# Editing a nanobody against a DUF2185 domain-containing protein

The starting design was a 124-residue nanobody (VHH) that the modelling could not seat on its target with any confidence. That target was a DUF2185 domain-containing protein from an Oscillospiraceae bacterium, possibly a single domain of it. Every structure and every verdict on binding here was computed, not measured.

Target sequence: MAEKKFLIPAEKLRPLAEGHGLCMAPDTIVVMGLPVRSMYRVMPTRRQDSGWRFFAGTETKSYLENPLYNGIYDVNVVANCCPEIIPFLDSPPYSAYEVSPDGHWVDVSLSTDWTVVF

Starting nanobody: QVQLVESGGGLVQAGGSLRLSCAASRRPLFDTVFAWFRQAPGKEREFVAKILMGSGATTYGDSVKGRFTISRDNAEYLVYLQMDSLKPEDTAVYYCAAGILILLRRRTYTFDYWGQGTQVTVSS

Predicted structure:
């Protein structure tokens, strides 16, 4: 099996957002280098899980269901790929953000249907 | 792909108990939710119970609250529905459903995988 060729190899990672724990992210971000366009934080249930989940917004549900195209990473890995996420990382659980069509981040936490997550 | 198989259905007298089981063929990477739904003939599918596999948090439909208990075995990746104090109104085909927990466009998307269902019949 071929190894993933990450956008930013481990030896080139900078300490941009250490100490947040682990997150989930698709290869669209960490391999292909597409920018994060949607993110949300769930309640962490394990000490190492930050609760953060990041998406480029191009993914289908079937892509996200395939473990070969997704991974668990330190939040700093995603922050290196997309530094735009950094100002949001201290947001409490049940925070959600997305990029509007005009390119601005929008807090969508209150308009998000959290009923299944809770 | 995840395949779901229900078991434990059958015929029981009112006031009795049954335990349903749901087995999944593999574990998804992202957060996973499991749920039980039921459908009686001529009726819409009804939510019964759900469990978040990571946290263990549970939610119940109003018609079964206090009588049914959903639980999990994370080691074997199994989900159970304990049904107590059964009533004739609980007669239905019970479906196990599962999915990853995703927020897309402010909506939570779950329940992409469904079992074939198991019949529960409660006689009076």
């Amino acid at each position: 099996m071929a190894e993933k060729k990450f956008l930013i190899p481990a030896e080139k990672l900078r300490p941009l957002a250490e100490g947040h724990g682990l997150c989930m992210a698709p290869d669209t971000i960490v391999v292909m280098g597409l920018p994060v366009r949607s993110m949300y934080r769930v309640m962490p249930t394990r000490r190492q899980d930050s609760g953060w989940r990041f998406f480029a917004g191009t993914e289908t549900k079937s892509y996200l269901e395939n473990p070969l195209y997704n991974g668990i990473y330190d939040v700093n890995v995603v922050a290196n790929c997309c530094p735009e996420i950094i100002p949001f990382l201290d947001s409490p659980p049940y925070s959600a953000y997305e990029v509007s069509p005009d390119g601005h981040w929008v807090d969508v936490s209150l308009s998000t249907d959290w009923t299944v997550v809770f | 792909q995840v395949q779901l198989v229900e078991s434990g259905g059958g015929l029981v007298q009112a006031g009795g108990s049954l335990r349903l089981s749901c087995a999944a063929s593999r574990r998804p990477l992202f957060d996973t939710v499991f749920a039980w739904f039921r459908q009686a003939p001529g009726k819409e599918r009804e939510f019964v119970a759900k469990i978040l596999m990571g946290s263990g948090a549970t939610t119940y439909g109003d018609s079964v609250k206090g009588r049914f208990t959903i639980s999990r075995d994370n080691a074997e990746y199994l989900v159970y529905l304990q049904m107590d104090s059964l009533k004739p109104e609980d007669t239905a085909v019970y479906y196990c459903a599962a999915g990853i927990l995703i927020l897309l466009r402010r909506r939570t998307y779950t329940f992409d995988y469904w079992g074939q269902g198991t019949q529960v019949t409660v006689s009076s």

Residues are numbered sequentially along each chain, not by an antibody scheme. In each round, a script edited the template, meaning the best design up to that point.

## Round 1: R26Y/G54S/R106I

With R26Y/G54S/R106I, one edit in each of the binder's CDRs, the modelled interface deteriorated. Arginines in CDR1 and CDR3 gave way to uncharged side chains, and CDR2 lost a flexible glycine. Neither version had a dependable pose, so contacts could not explain the result. The starting design remained the template.

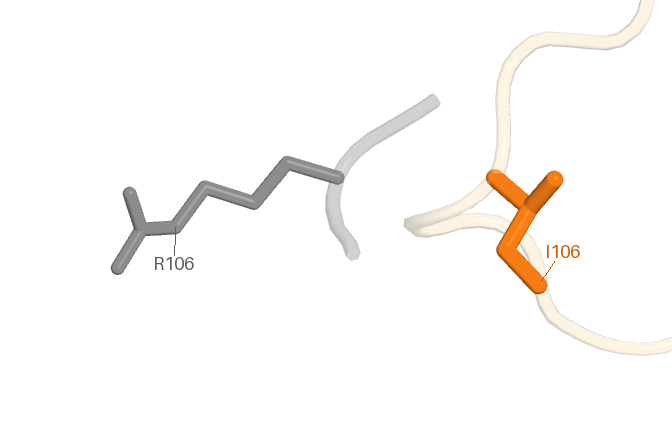
R106I with the old binder laid onto the new pose, the old side chain gray and the new one orange; target residues, blue in these close-ups, are too distant to appear. Here and below, any dashes link polar atoms that lie close in one sampled model; the text follows the consensus of the predictions, so the two can differ.

## Round 2: L29T/L104E

The pair L29T/L104E made the modelled interface deteriorate and was dropped. Greasy leucines in CDR1 and CDR3 became a polar threonine and a charged glutamate. Losing hydrophobic surface may have mattered, but the binder's placement was uncertain before and after.

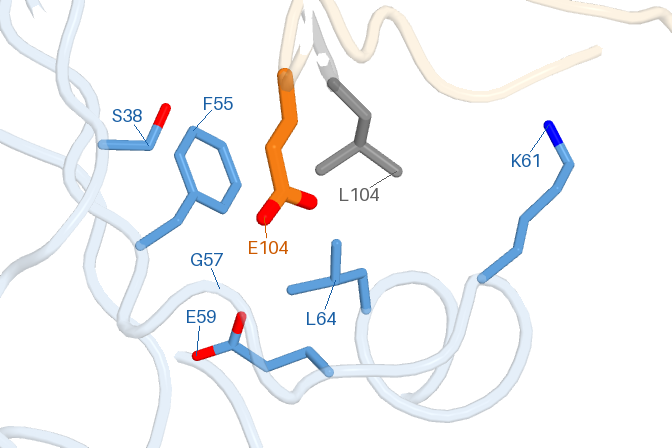
L104E with target Ser38, Phe55, Gly57, Glu59, Lys61 and Leu64.

## Round 3: D31N/L52A

Under D31N/L52A, the modelled interface deteriorated. The CDR1 edit removed a negative charge while preserving shape, and the CDR2 edit cut a leucine back to a methyl group. No reliable pose emerged, and the two effects could not be separated. Neither edit was kept.

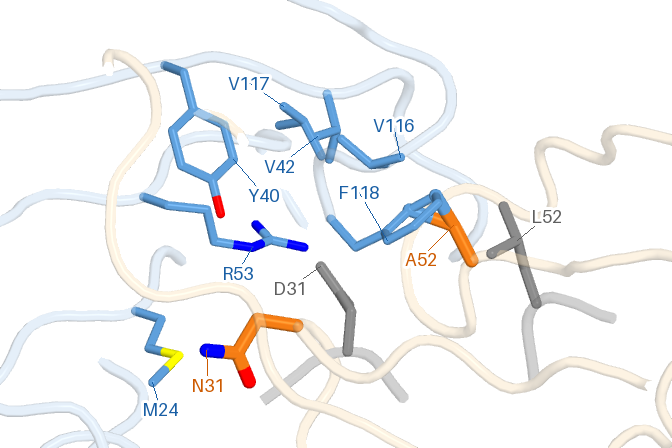
D31N/L52A with target Met24, Tyr40, Val42, Arg53, Val116, Val117 and Phe118.

## Round 4: L52S

L52S was tried alone, and the modelled interface deteriorated. The binder was still not convincingly docked, and Leu52 stayed. Both serine and the earlier alanine removed nonpolar bulk from CDR2, suggesting that it was useful, though only this round isolated the position.

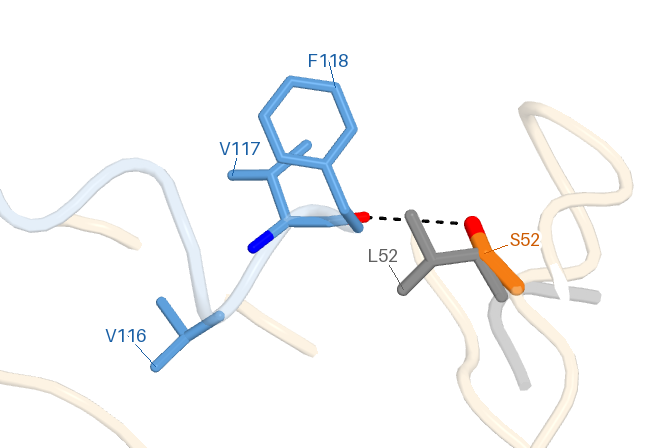
L52S with target Val116, Val117 and Phe118.

## Round 5: L103Y

A deterioration of the modelled interface followed L103Y. This CDR3 edit exchanged a branched aliphatic side chain for a larger, flat ring with a hydroxyl. Without a trustworthy pose, size and polarity could not be told apart as causes. The template was unchanged.

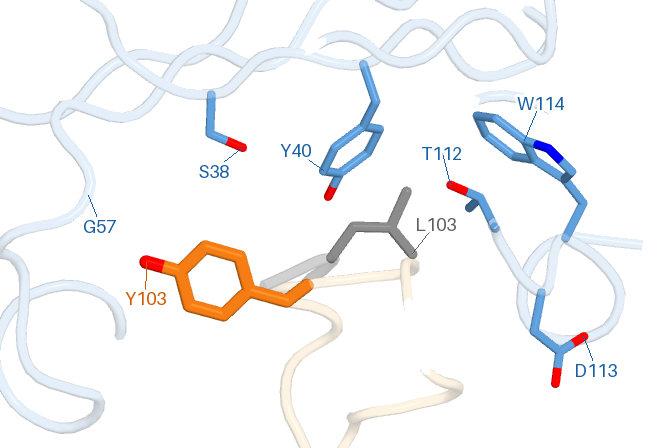
L103Y with target Ser38, Tyr40, Gly57, Thr112, Asp113 and Trp114.

## Round 6: L101P/L103P/T108G

L101P/L103P/T108G, all in CDR3, caused the modelled interface to deteriorate. Proline restricts the backbone and lacks an amide hydrogen to donate, while glycine loosens the chain, so the loop may have changed shape. The pose stayed unresolved, and the set was discarded.

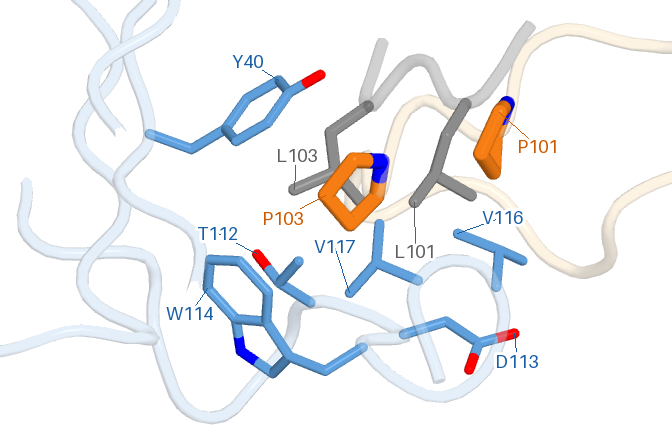
L103P and L101P with target Tyr40, Thr112, Asp113, Trp114, Val116 and Val117.

## Round 7: L103R

When L103R was made, the modelled interface deteriorated. Arginine put a long, charged side chain into a hydrophobic stretch of CDR3. No firm contacts were available to interpret, but together with the tyrosine result this suggested a preference for compact, nonpolar Leu103, which was retained.

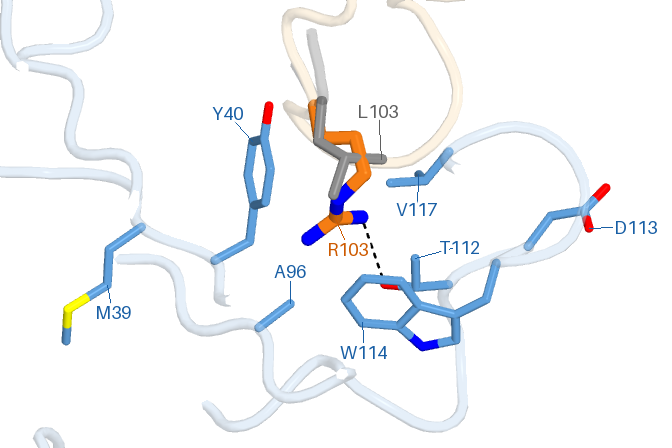
L103R with target Met39, Tyr40, Ala96, Thr112, Asp113, Trp114 and Val117.

## Round 8: L103S/R105H/T108V

The CDR3 combination L103S/R105H/T108V brought a deterioration in the modelled interface and was set aside. It traded leucine for a small polar residue, arginine for a mostly neutral ring, and a threonine hydroxyl for a methyl. The result fitted a preference for leucine at binder position 103, but with three edits and no settled pose it did not establish one.

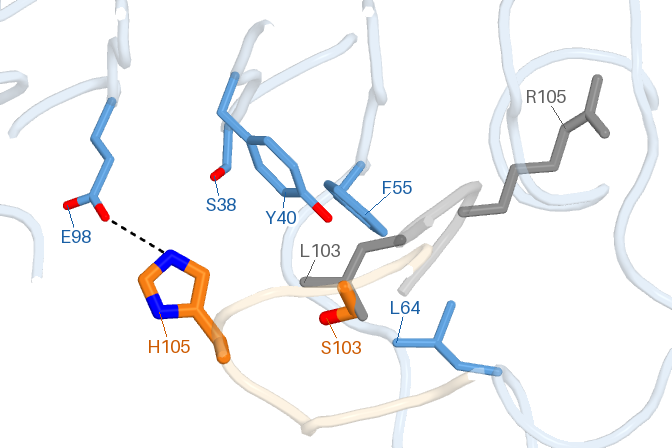
L103S and R105H, the old binder laid onto the new pose, with target Ser38, Tyr40, Phe55, Leu64 and Glu98.

## Round 9: F30A/Y113F

After F30A/Y113F, the modelled interface deteriorated. The binder lost an aromatic ring from CDR1 and a hydroxyl from the end of CDR3. Either loss could have counted, and the uncertain placement offered no way to decide. The starting design was still the template.

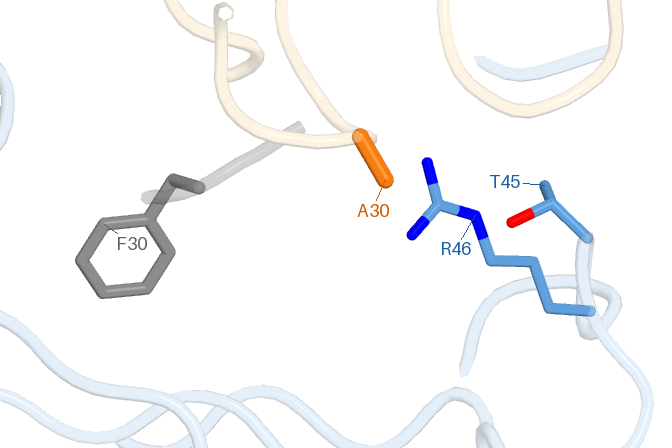
F30A, the old binder laid onto the new pose, with target Thr45 and Arg46.

## Round 10: G99M

With G99M, the modelled interface improved greatly, and this design became the template. The binder now had a credible pose, yet Met99, near the start of CDR3, made no lasting contact with the target. The benefit was therefore probably indirect. Replacing glycine narrows the backbone's options, and methionine may have supported the loop from within the nanobody.

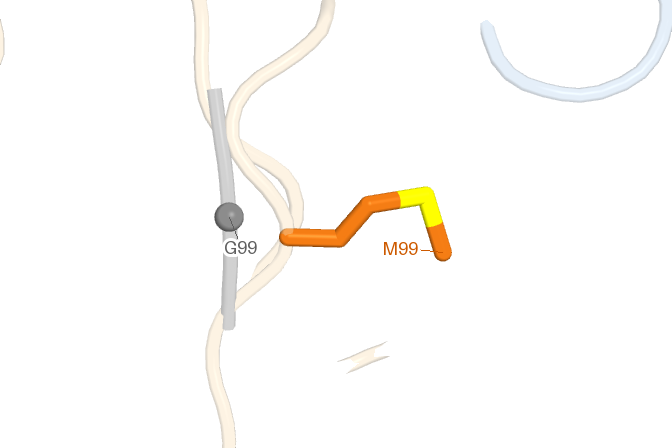
G99M, with no target residue near enough to be drawn.

## Round 11: A57S

A57S left the modelled interface essentially unchanged and was not adopted. In CDR2, alanine and serine alike only grazed Phe118, the target's terminal residue. An extra hydroxyl apparently had little to gain or lose at this fringe.

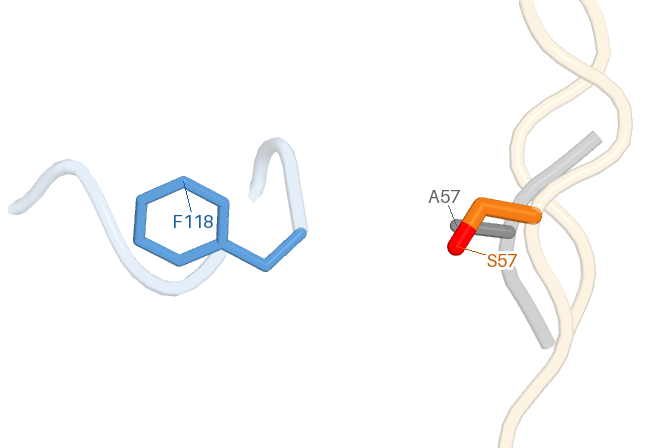
A57S with target Phe118.

## Round 12: Y109E

On making Y109E, the modelled interface deteriorated sharply. The binder's Tyr109, in CDR3, had rested against target Asp113 and Val116, and with glutamate there the whole pose became unreliable. The edit removed a broad packing surface and probably placed negative charge beside the aspartate. Tyr109 was kept.

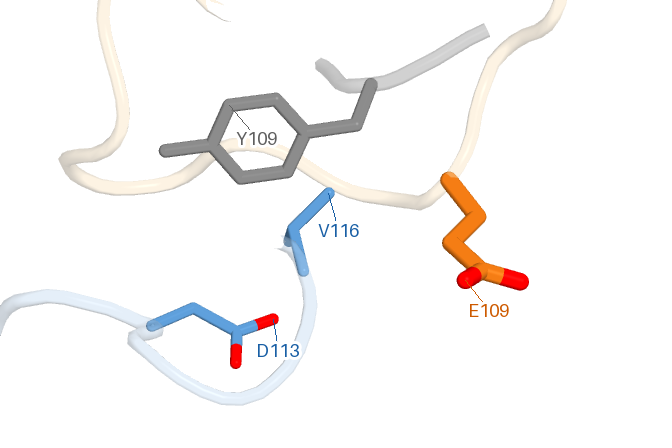
Y109E with target Asp113 and Val116.

## Round 13: R26V

R26V made no real difference to the modelled interface. The binder's Arg26, in CDR1, had packed against target Pro67, and valine did the same. That contact seemed to need only some hydrocarbon, which either side chain could supply. The template kept its arginine.

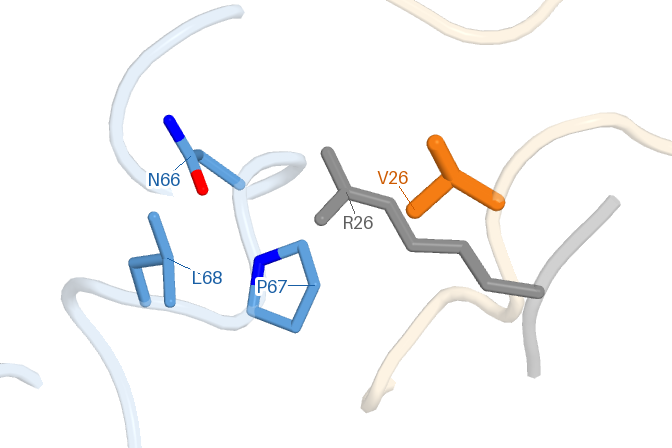
R26V with target Asn66, Pro67 and Leu68.

## Round 14: P28I/L29V/R107G

The modelled interface improved with P28I/L29V/R107G, and all three edits entered the template. In CDR1, Pro28 had made no consistent contact, whereas Ile28 packed against Glu65 on a target helix. Val29 kept the leucine's contacts with target Met24, Asn70 and Gly71, but exchanged Ile72 for Pro67. In CDR3, Gly107 gave up the arginine's packing against target Lys61, which may have relieved repulsion between like charges.

Other binder residues shifted too. Val2 gained packing and a backbone hydrogen bond with target Glu65, and Phe30 traded target Arg53 for Ala25. Leu103 lost its backbone hydrogen bond to target Tyr40, and Leu104 left target Phe55. A closer fit around Glu65 may have outweighed the losses, but no single edit could be credited.

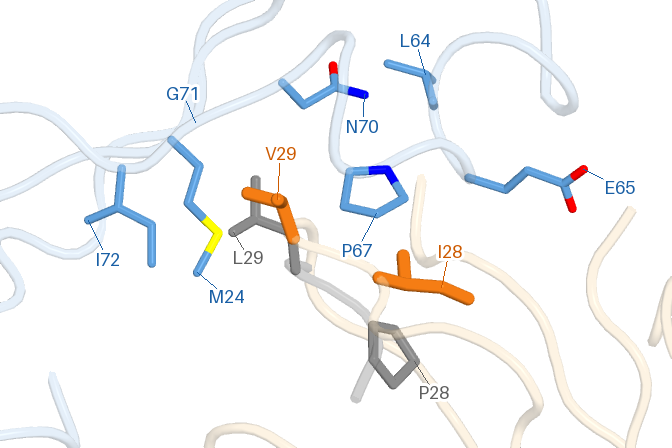
L29V and P28I with target Met24, Leu64, Glu65, Pro67, Asn70, Gly71 and Ile72.

## Round 15: G54N

G54N improved the modelled interface and was carried forward. In CDR2, Gly54 had made a backbone hydrogen bond to target Thr45. Asn54 lost that bond and merely brushed target Met24, Thr45 and Arg46, so the contacts did not account for the gain. Asparagine tolerates many of the turn conformations that glycine adopts, and it may have steadied the loop.

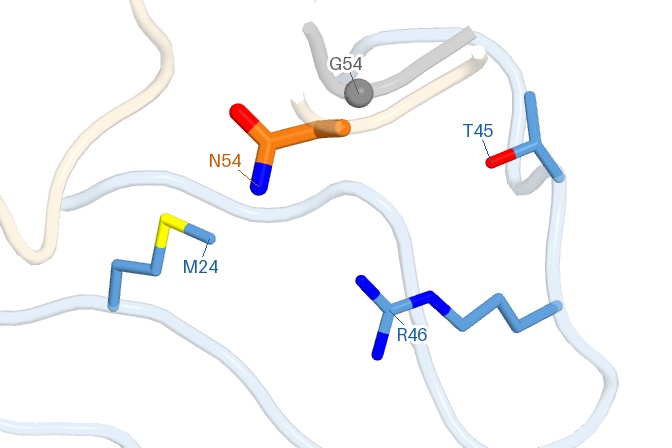
G54N with target Met24, Thr45 and Arg46.

## Round 16: T32V/I102N

T32V/I102N yielded an improved modelled interface and a new template. Binder position 32, in CDR1, had no persistent target contact as either residue. In CDR3, Ile102 had packed against target Phe55 and Leu64, and Asn102 kept only Phe55.

The gains appeared nearby: the binder's Asp31 now packed against target Arg53, and its Leu104 reached target Ala96 and Val108. The pair may have let both loops settle differently, though neither edit was tested alone.

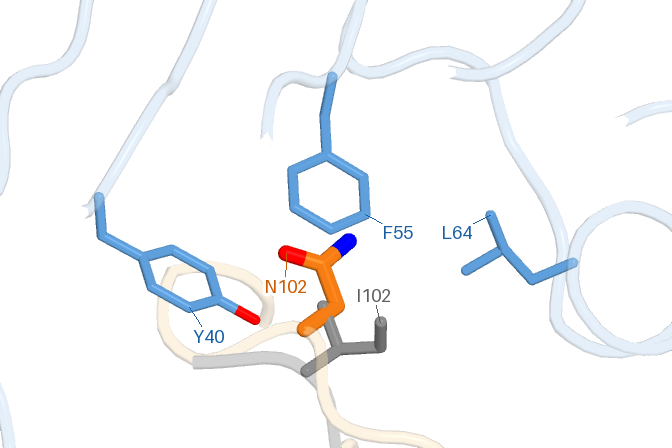
I102N with target Tyr40, Phe55 and Leu64.

## Round 17: R26E

With R26E, the modelled interface deteriorated, so the edit was not kept. In this template, the binder's Arg26 formed a salt bridge with target Glu65 as well as packing against Pro67. Glutamate preserved the packing but lost the bridge, and probably repelled Glu65. Valine had been tolerated earlier, but it was uncharged and that template had no such bridge to lose.

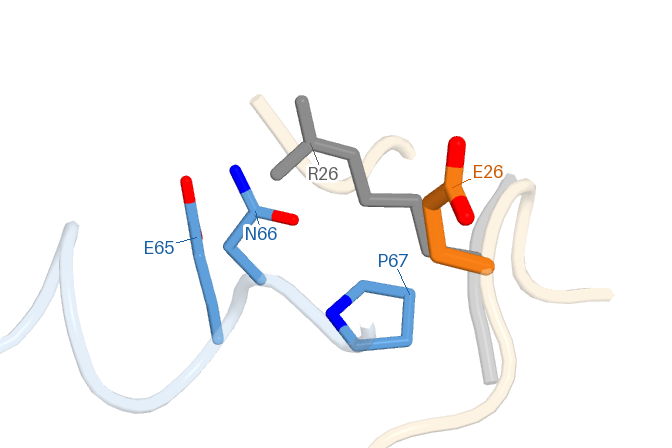
R26E with target Glu65, Asn66 and Pro67.

## The best design and what the target wants

The best design came from round 16 and carried P28I/L29V/T32V/G54N/G99M/I102N/R107G. Its modelled interface was greatly improved over the start and was predicted with confidence.

Final nanobody: QVQLVESGGGLVQAGGSLRLSCAASRRIVFDVVFAWFRQAPGKEREFVAKILMNSGATTYGDSVKGRFTISRDNAEYLVYLQMDSLKPEDTAVYYCAAMILNLLRRGTYTFDYWGQGTQVTVSS

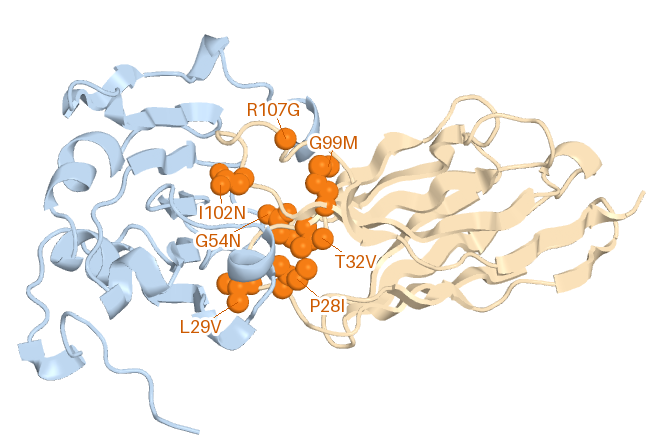
The final complex, with the target pale blue, the binder pale orange and the side chains that differ from the start as orange spheres.

The predictions favor hydrophobic side chains across the target's strands and its C-terminal stretch. The binder's Phe30 lay against target Met24, Ala25, Pro26, Arg53, Phe55, Leu64 and Asn70. In CDR3, Leu103 met target Tyr40, Thr112, Trp114 and Val117, while Leu104 covered Ser38, Tyr40, Ala96, Val108 and Thr112. Binder Leu101 packed on target Val116 and made a backbone hydrogen bond to Tyr40. Binder Leu52 rested on target Val117, and Tyr109 on Asp113 and Val116. Of these positions, only 52, 103 and 109 were edited alone, the first two before there was a reliable pose.

Around that core, the models favor complementary polar groups. Target Glu65 drew a salt bridge from binder Arg26, a hydrogen bond from Tyr113, backbone hydrogen bonds from Gln1 and Val2, and packing from Ile28 and Ile100. The binder's Asp31 and Asp112 paired with target Arg53 and Lys61, respectively.

The predictions also favor methionine over glycine at binder position 99 and asparagine over glycine at 54, probably for loop shape. They argue against glutamate at 26 or 109, beside the target's acidic residues, and more tentatively against serine at 52 and tyrosine or arginine at 103.